# Editing a nanobody against a Marmotini Skint9-like protein

The target was selection and upkeep of intraepithelial T-cells protein 9-like, from Marmotini, possibly a single domain of it: MEILTSAIGTDIQISVQVSDTEGLLVECDSGGWFPQAEMTWRDSSGNTIPHSSKYYSQDGTGLLHLKMSVLLKNSTHGPVTCCFYNPATGQEKRAGIVIS

The starting binder was this nanobody (VHH): QVQLVESGGGSAQPGGSLRLSCAVSGSTSNIGAMGWFRQAPGKQRELVARIINYNGRINYADSVKGRFTISRDNGWNTVYLQSNSLKPEDSAVYYCNVIDISAALLTVYNYWGQGTQVTVSS

A model of the two together, with the target as the first chain:
Amino acid sequence: MEILTSAIGTDIQISVQVSDTEGLLVECDSGGWFPQAEMTWRDSSGNTIPHSSKYYSQDGTGLLHLKMSVLLKNSTHGPVTCCFYNPATGQEKRAGIVIS
Amino acid sequence: QVQLVESGGGSAQPGGSLRLSCAVSGSTSNIGAMGWFRQAPGKQRELVARIINYNGRINYADSVKGRFTISRDNGWNTVYLQSNSLKPEDSAVYYCNVIDISAALLTVYNYWGQGTQVTVSS
């Protein structure tokens, strides 16, 4: 009998840098997920923002490290939120940054 | 508070040169980039040149490559734009921009100067 477990991910780390293209590259990452979480970016109105990239890797214990980036144009203002959500468990992590 | 003051604008003839300066004063957390944007009447503000702090790379708009040179002092207190071989299409208000990234406040600040007019006669 195989025991299935799930794992709640770590707190989200946000990194920001000025992109080599015009804008800001914002990346969020979180490890320790099982199974894979849904990953979304939301603007200040709660609307989803298309990601620039998503990246998944499995660590040595079988848990997933998730990364997602968004390229924000110069016109972006207000809160931008990264959300990782596991629909199987209902577990969720959020982090945000404000573009002032 | 961060304040940006542009200087060095003015009139030029085609083929001439101007050197723009932007003095940065006040307290910053972590400067991510400094640069110049411009806006001509009826057009959107566009990037002209930008220095990115973490890797030192410089971005130029295609329309100014080979003619404009951006530089800064060691302390990030001043950023310059040497504008050579000026054309009438370079006429615009030029704005200095500083991007300051505050990890403590989880906030990215965009600071803008009040602008300096560059006019290249036709």
């Amino acid at each position: 009998m195989e025991i299935l477990t799930s794992a709640i991910g770590t707190d989200i780390q946000i990194s920001v840098q000025v992109s080599d293209t015009e804008g800001l590259l914002v990346e969020c990452d979180s490890g320790g997920w099982f199974p894979q979480a849904e990953m979304t970016w939301r603007d200040s109105s709660g609307n989803t923002i298309p990601h620039s990239s998503k990246y998944y890797s499995q660590d040595g214990t079988g848990l997933l490290h998730l990364k997602m980036s968004v390229l924000l144009k110069n016109s972006t203002h207000g809160p931008v939120t990264c959300c990782f959500y596991n629909p199987a468990t209902g577990q969720e992590k959020r982090a945000g940054i404000v573009i002032s | 508070q961060v304040q940006l003051v542009e200087s060095g604008g003015g009139s030029a003839q085609p083929g001439g040169s101007l050197r723009l300066s932007c003095a940065v004063s006040g307290s910053t957390s972590n400067i991510g980039a400094m640069g110049w944007f411009r806006q001509a009447p009826g057009k959107q503000r566009e990037l002209v040149a930008r220095i990115i702090n973490y890797n030192g790379r410089i971005n130029y708009a295609d329309s100014v490559k080979g003619r404009f040179t951006i530089s800064r002092d060691n302390g990030w207190n001043t950023v310059y734009l040497q504008s050579n071989s000026l054309k009438p299409e370079d006429s615009a208000v030029y704005y200095c921009n500083v991007i300051d990234i505050s990890a403590a406040l989880l906030t990215v600040y965009n600071y803008w100067g009040q602008g300096t007019q560059v006019t290249v006669s036709s």

The site combined strands and loops. The binder's CDR3 ran alongside a target strand, pairing backbone to backbone with Val98 and Ser100 and resting against Leu24 and Ile99. CDR1 and CDR2 gathered around the target's Gln17, Val18 and Asp20, while the framework residues Phe37 and Leu47 met the target's loop residues Asn74 and Glu22, respectively.

The structures and the effect of every edit came from computer predictions, not measurements. Residues are numbered sequentially along each chain, not by an antibody scheme, and all edits were in the binder.

## Alanine 33 to tryptophan

Changing alanine 33 to tryptophan in CDR1 left predicted affinity about the same. Ala33 had sat against the target's Val18, and the indole kept that contact while reaching Gly23 and Asn74. The binder's Asn110 and Trp112 also picked up Asn74, but its Arg50 lost Val18, and its Ile99 lost both Val18 and Leu24. The gains and losses may have cancelled, and the edit was not kept.

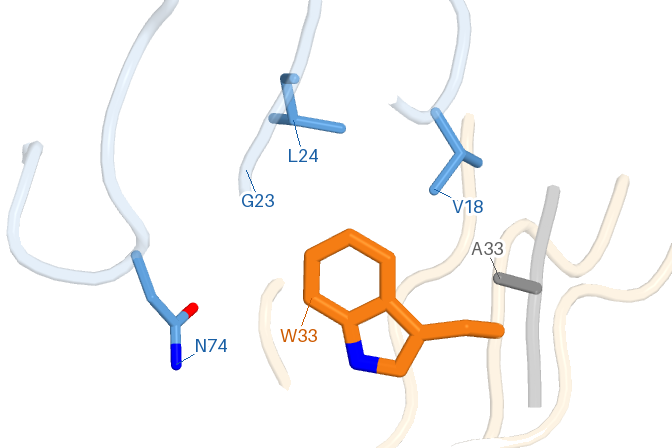
Alanine 33 to tryptophan near the target's Val18, Gly23, Leu24 and Asn74, with the old side chain in gray, the new one in orange and target residues in blue. These views use one predicted model apiece and draw its polar contacts as dashes; the text goes by what most predictions agree on, which may be fewer bonds.

## Alanine 33 to leucine

With alanine 33 changed to leucine, the variant was predicted to bind far more weakly than the starting design. Alanine had touched the target's Val18, but the leucine variant could not be placed reliably, leaving no contacts to interpret. Size alone was not the explanation, since the larger tryptophan had been tolerated. Perhaps a branched side chain fitted where a flat ring could only with difficulty, or not at all. Alanine stayed.

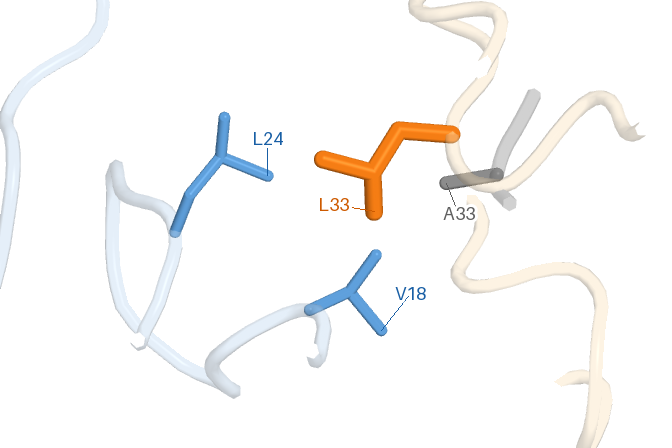
Alanine 33 to leucine, with the target's Val18 and Leu24.

## Leucine 106 to tyrosine

In CDR3, leucine 106 to tyrosine made no real difference in silico. Both residues formed a backbone hydrogen bond with the target's Val98, an interaction that needs no particular side chain. The binder's Ile101 gained a contact with the target's Val16, without apparent benefit, and the edit was set aside.

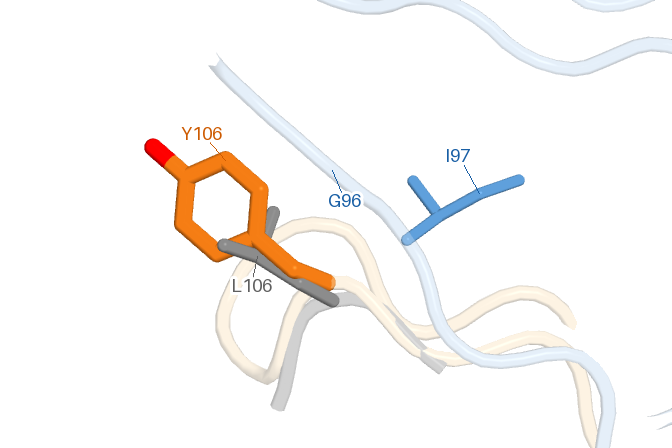
Leucine 106 to tyrosine beside the target's Gly96 and Ile97.

## Arginine 57 to isoleucine

Arginine 57 to isoleucine, in CDR2, was computed to be roughly neutral. Arginine had formed a salt bridge with the target's Asp20, which isoleucine only grazed. The binder's Arg50 also lost Val18, while its Ile101 gained Val16. The salt bridge seemed dispensable, possibly because a charge pair on a loop has to compete with water. With nothing gained overall, arginine remained.

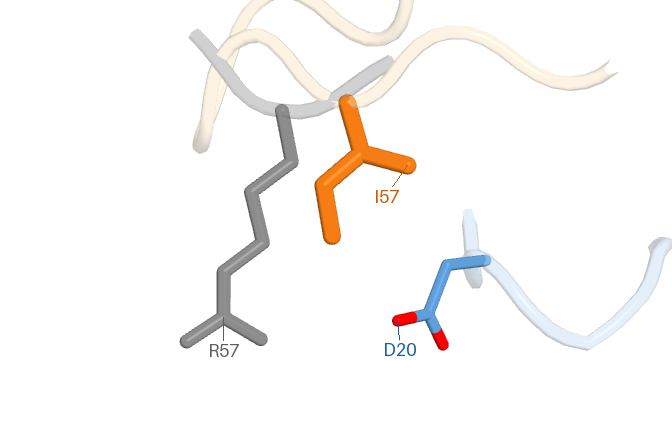
Arginine 57 to isoleucine next to the target's Asp20.

## Isoleucine 52 to leucine

Predicted binding held steady when isoleucine 52 was changed to leucine in CDR2. Either isomer lay against the target's Val18 and Asp20, and the contact between the binder's Ile101 and the target's Val16 appeared again. This spot seemed to accept an aliphatic side chain with either branching pattern. The starting sequence was still the best design so far.

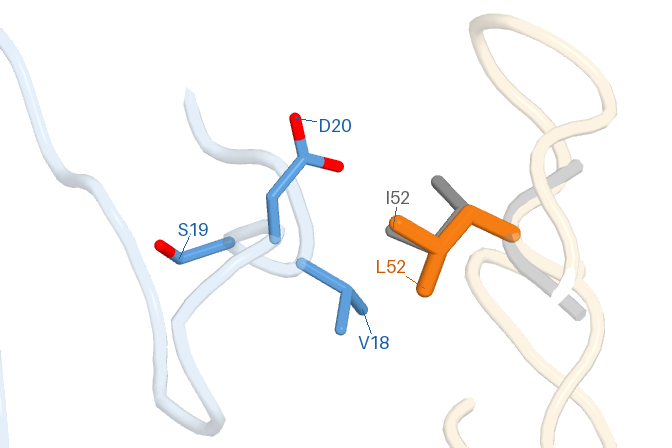
Isoleucine 52 to leucine, with the target's Val18, Ser19 and Asp20.

## Tyrosine 109 to threonine

Tyrosine 109 to threonine, in CDR3, increased predicted affinity. The tyrosine had leaned on the target's Ser100, whereas threonine hardly reached it. Next door, however, the binder's Asn110 gained a hydrogen bond to the Ser100 backbone, while Thr107 lost its contact with the target's Val98.

Threonine is beta-branched and suits an extended backbone, so it may have helped CDR3 settle along the target strand. Removing the ring may also have given Asn110 room to approach. This variant became the best design so far.

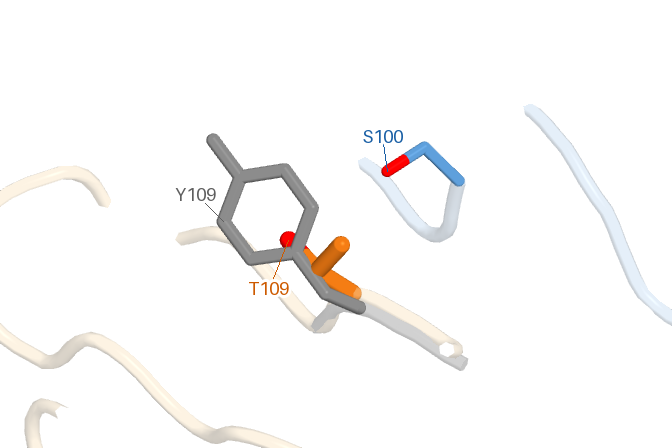
Tyrosine 109 to threonine beside the target's Ser100.

## Asparagine 110 to aspartate

Asparagine 110 to aspartate, one step along CDR3, was predicted to destabilize the complex relative to the Thr109 design. Asn110 had bonded to the backbone of the target's Ser100 through both its main chain and its side chain, and aspartate made only marginal contact. The binder's Thr107 regained Val98, but Phe37 lost Asn74, and Arg50 lost both Val18 and a hydrogen bond it had by then formed to Asn74.

An amide can donate a hydrogen bond, while a carboxylate cannot and is costly to strip of water. That difference plausibly loosened this end of the strand pairing. Asparagine was retained.

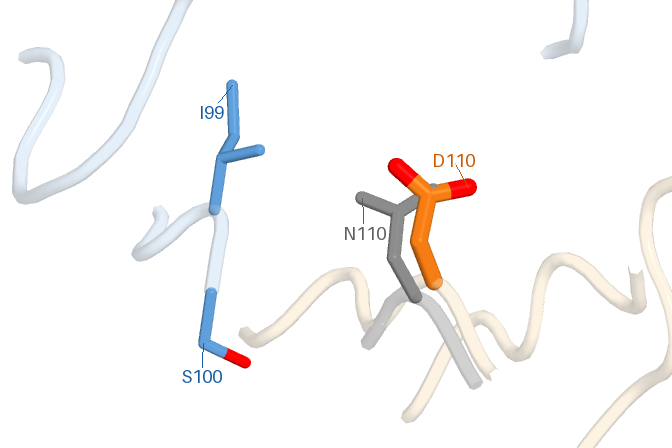
Asparagine 110 to aspartate, with the target's Ile99 and Ser100.

## Glycine 32 to tyrosine

The CDR1 variant glycine 32 to tyrosine underperformed the best design so far in silico. Glycine had only brushed the target's Val18, while tyrosine lay against Gln17 and Val18 and donated or accepted a hydrogen bond at the Val18 backbone. The binder's Phe37 gained Glu22, and Thr107 gained Val98.

Against that, the binder's Ala33 lost Val18, and both Phe37 and Arg50 let go of Asn74. The added side chain seemed to make its own contacts by displacing the surrounding interface, and the edit was dropped.

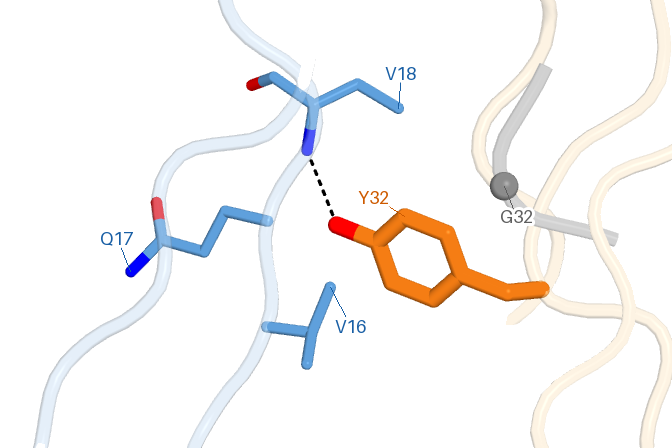
Glycine 32 to tyrosine near the target's Val16, Gln17 and Val18.

## Tyrosine 54 to lysine

Changing tyrosine 54 to lysine in CDR2 gave a variant predicted to bind more tightly. Tyrosine had rested against the target's Gln17, and lysine formed a hydrogen bond with it instead, with no other contacts changing. A flexible donor may suit the glutamine amide better than an aromatic ring does, and a positive charge could also be welcome near the target's Asp20. Lys54 was carried forward with Thr109.

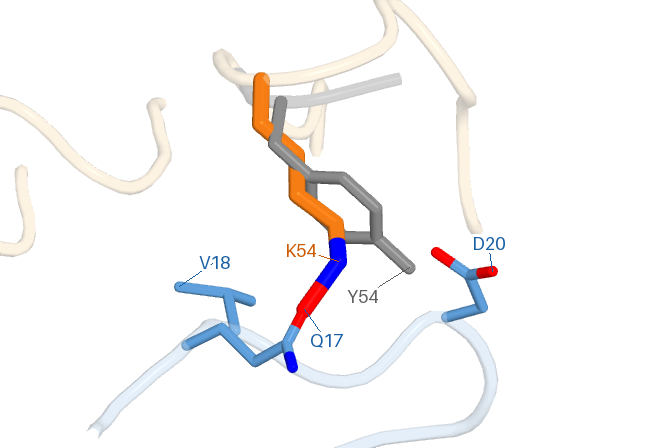
Tyrosine 54 to lysine, with the target's Gln17, Val18 and Asp20.

## Valine 108 to leucine

Valine 108 to leucine, in CDR3, was computed to be favorable. In the best design so far, valine sat among the target's Val16, Leu24 and Ile99, with backbone hydrogen bonds to Val98 and Ser100. Leucine had exactly the same partners, so the contacts alone did not explain the gain. Its extra carbon probably filled this hydrophobic patch more fully while leaving the strand pairing intact. Leu108 joined Lys54 and Thr109.

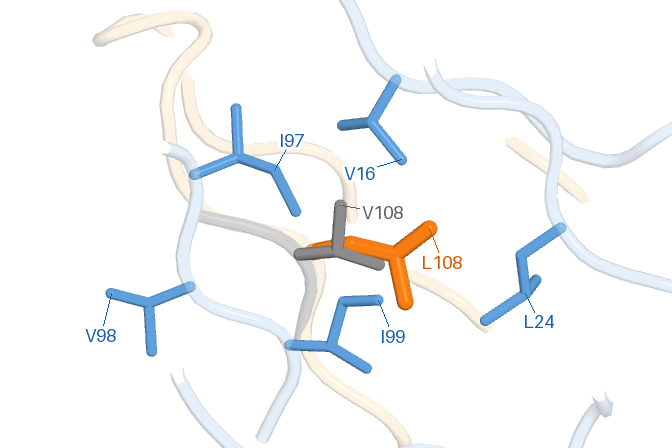
Valine 108 to leucine among the target's Val16, Leu24, Ile97, Val98 and Ile99.

## Arginine 50 to aspartate

Predicted affinity fell sharply with arginine 50 to aspartate in CDR2. Arginine had lain against the target's Val18 and hydrogen-bonded to Asn74, but the aspartate variant yielded no trustworthy binding geometry. Aspartate was likely too short for that dual role, and it would have brought a negative charge close to the target's Asp20 and Glu22. Arginine stayed.

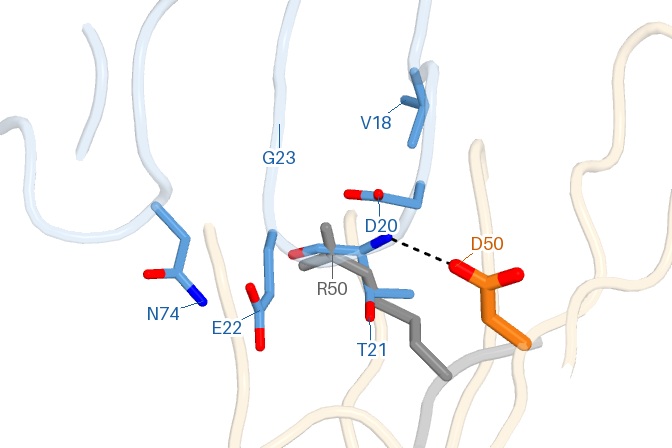
Arginine 50 to aspartate, with the target's Val18, Asp20, Thr21, Glu22, Gly23 and Asn74.

## Asparagine 55 to arginine

Asparagine 55 to arginine, also in CDR2, was predicted to weaken binding. In the best design so far, asparagine formed a hydrogen bond to the target's Asp20, whereas arginine found no consistent partner on the target. A cation near an aspartate does not guarantee a salt bridge. The short amide apparently had the reach this position needed, and it was kept.

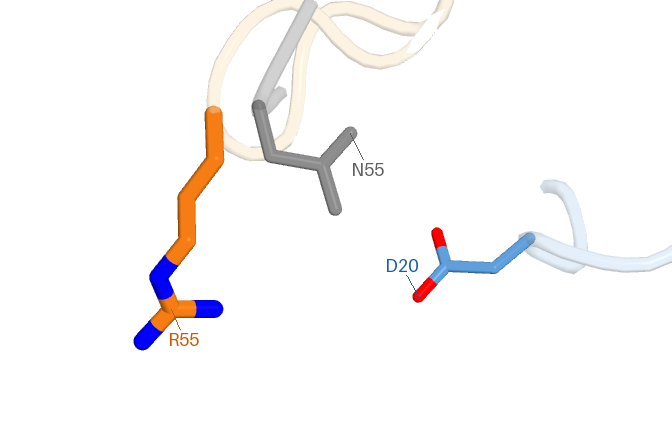
Asparagine 55 to arginine near the target's Asp20.

## Threonine 107 to tryptophan

In CDR3, threonine 107 to tryptophan was computed to be unfavorable. Threonine had only light contact with the target's Val98, while tryptophan spread over Val98 and Ser100, so the contacts did not account for the decline. Side chains alternate faces along a strand, and this one probably pointed away from the patch that held Leu108. A large ring there may have added little while giving up threonine's preference for strands. The edit was discarded.

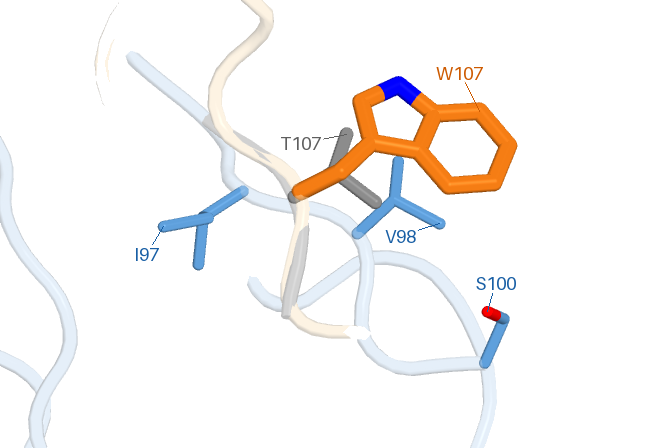
Threonine 107 to tryptophan, with the target's Ile97, Val98 and Ser100.

## Glycine 32 to leucine

Glycine 32 to leucine, in CDR1, produced a large decrease in predicted affinity. Leucine made fuller contact with the target's Val18 than glycine had, but the binder's Phe37 and Arg50 lost Asn74, and Ile52 lost Asp20.

The Asn74 contacts had also disappeared with tyrosine here. Both results suggested that a bulky side chain pushed the binder out of position, or that the loop relied on a backbone shape that glycine adopts most easily. Glycine remained.

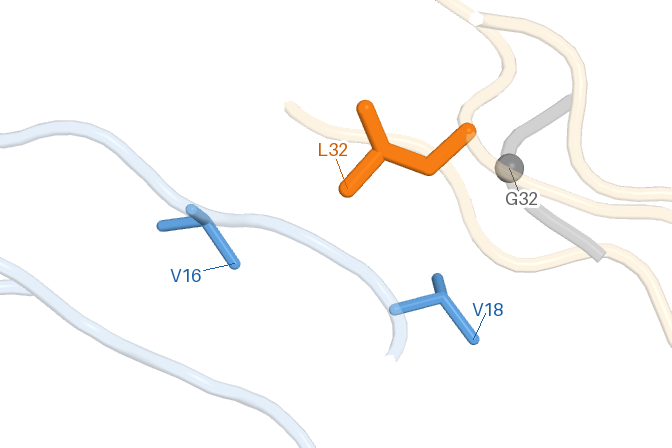
Glycine 32 to leucine beside the target's Val16 and Val18.

## Isoleucine 101 to leucine

With isoleucine 101 changed to leucine in CDR3, the variant underperformed in silico. Isoleucine had rested on the target's Val16 in the best design so far, and leucine scarcely met it. The binder's Thr107 gained contact with Val98, but that did not compensate. Unlike at position 52, branching seemed to matter here, perhaps because it determined how well the side chain met Val16. Isoleucine was retained.

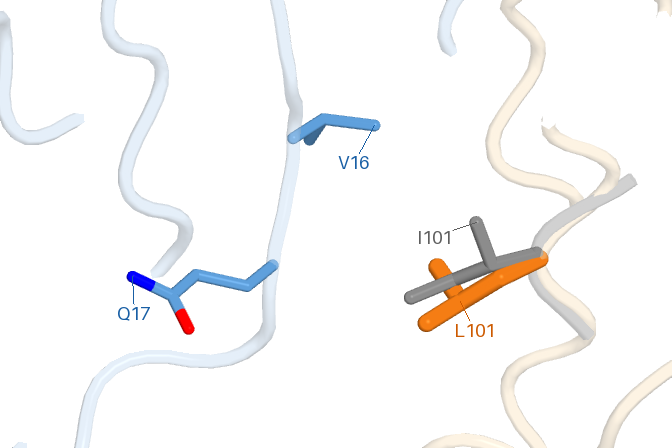
Isoleucine 101 to leucine, with the target's Val16 and Gln17.

## Leucine 106 to asparagine

Leucine 106 to asparagine, in CDR3, was predicted to stabilize the complex. By this stage leucine touched the target's Ile14 and Ile97 as well as bonding to the Val98 backbone. Asparagine kept Ile97 and the backbone bond but gave up Ile14.

The contacts offered no clear reason for the improvement. Together with the neutral tyrosine result in the starting design, it suggested that hydrophobic bulk was unnecessary here. Asparagine may have better suited the backbone shape where the loop entered the strand pairing. This edit was carried forward.

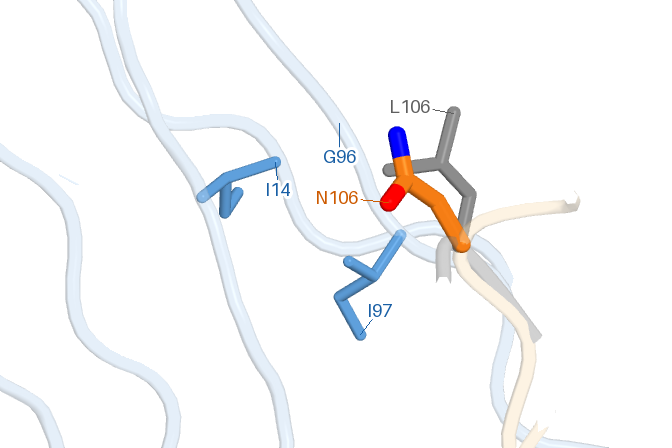
Leucine 106 to asparagine near the target's Ile14, Gly96 and Ile97.

## Isoleucine 58 to threonine

Isoleucine 58 to threonine, in CDR2, left the predicted stability of the complex essentially unchanged. Neither residue made lasting contact with the target. The neighboring Arg57 switched from simply lying against the target's Asp20 to forming a salt bridge with it, which again suggested that this charge pair contributed little. The edit was not adopted.

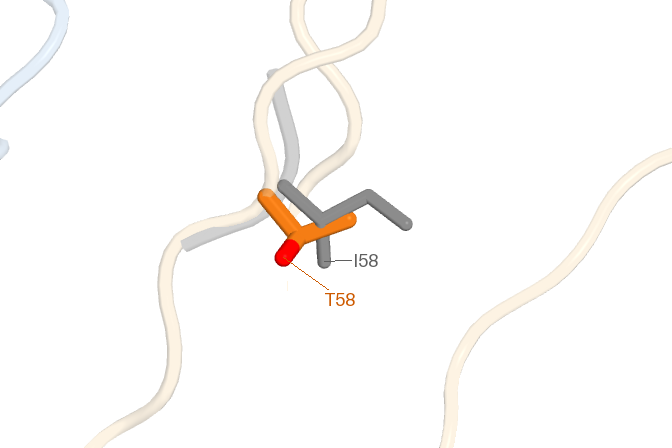
Isoleucine 58 to threonine, with no target residue close enough to be shown.

## The resulting design

The best design overall combined tyrosine 54 to lysine, leucine 106 to asparagine, valine 108 to leucine and tyrosine 109 to threonine. It was predicted to bind far more tightly than the starting nanobody, with a confidently modelled interface.

Its sequence was: QVQLVESGGGSAQPGGSLRLSCAVSGSTSNIGAMGWFRQAPGKQRELVARIINKNGRINYADSVKGRFTISRDNGWNTVYLQSNSLKPEDSAVYYCNVIDISAALNTLTNYWGQGTQVTVSS

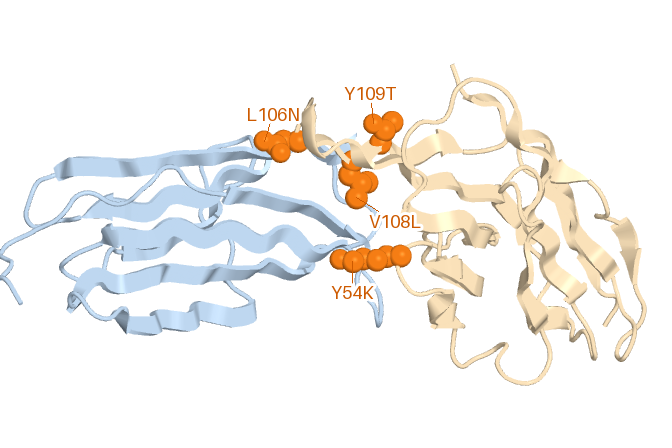
The whole final complex, with the target in pale blue, the binder in pale orange and the side chains that differ from the start as orange spheres.

## What this target wants from a binder

The predictions favored a CDR3 that paired with the target's backbone at Val98 and Ser100 through binder positions 106, 108 and 110. Leucine at 108 suited the hydrophobic patch of Val16, Leu24 and Ile99. Asparagine was preferred at 106 and 110, threonine at 107 and 109, and isoleucine over leucine at 101.

Around the target's Val18, they favored the binder's compact Gly32 and Ala33, an aliphatic residue at 52, and Arg50 reaching across to Asn74, which Phe37 also touched. The target's Asp20 was served by hydrogen bonds from Asn55 to the residue and from Asn59 to its backbone, while a salt bridge from position 57 appeared optional. Lysine beat tyrosine at 54, although its bond to Gln17 was not a steady feature of the final model.

The predictions argued against aspartate at 50 or 110, bulk at 32, leucine at 33, arginine at 55 and tryptophan at 107. Extra contact from a larger side chain was no guarantee of tighter predicted binding, particularly when the binder lost its hold on the target's Asn74 in exchange.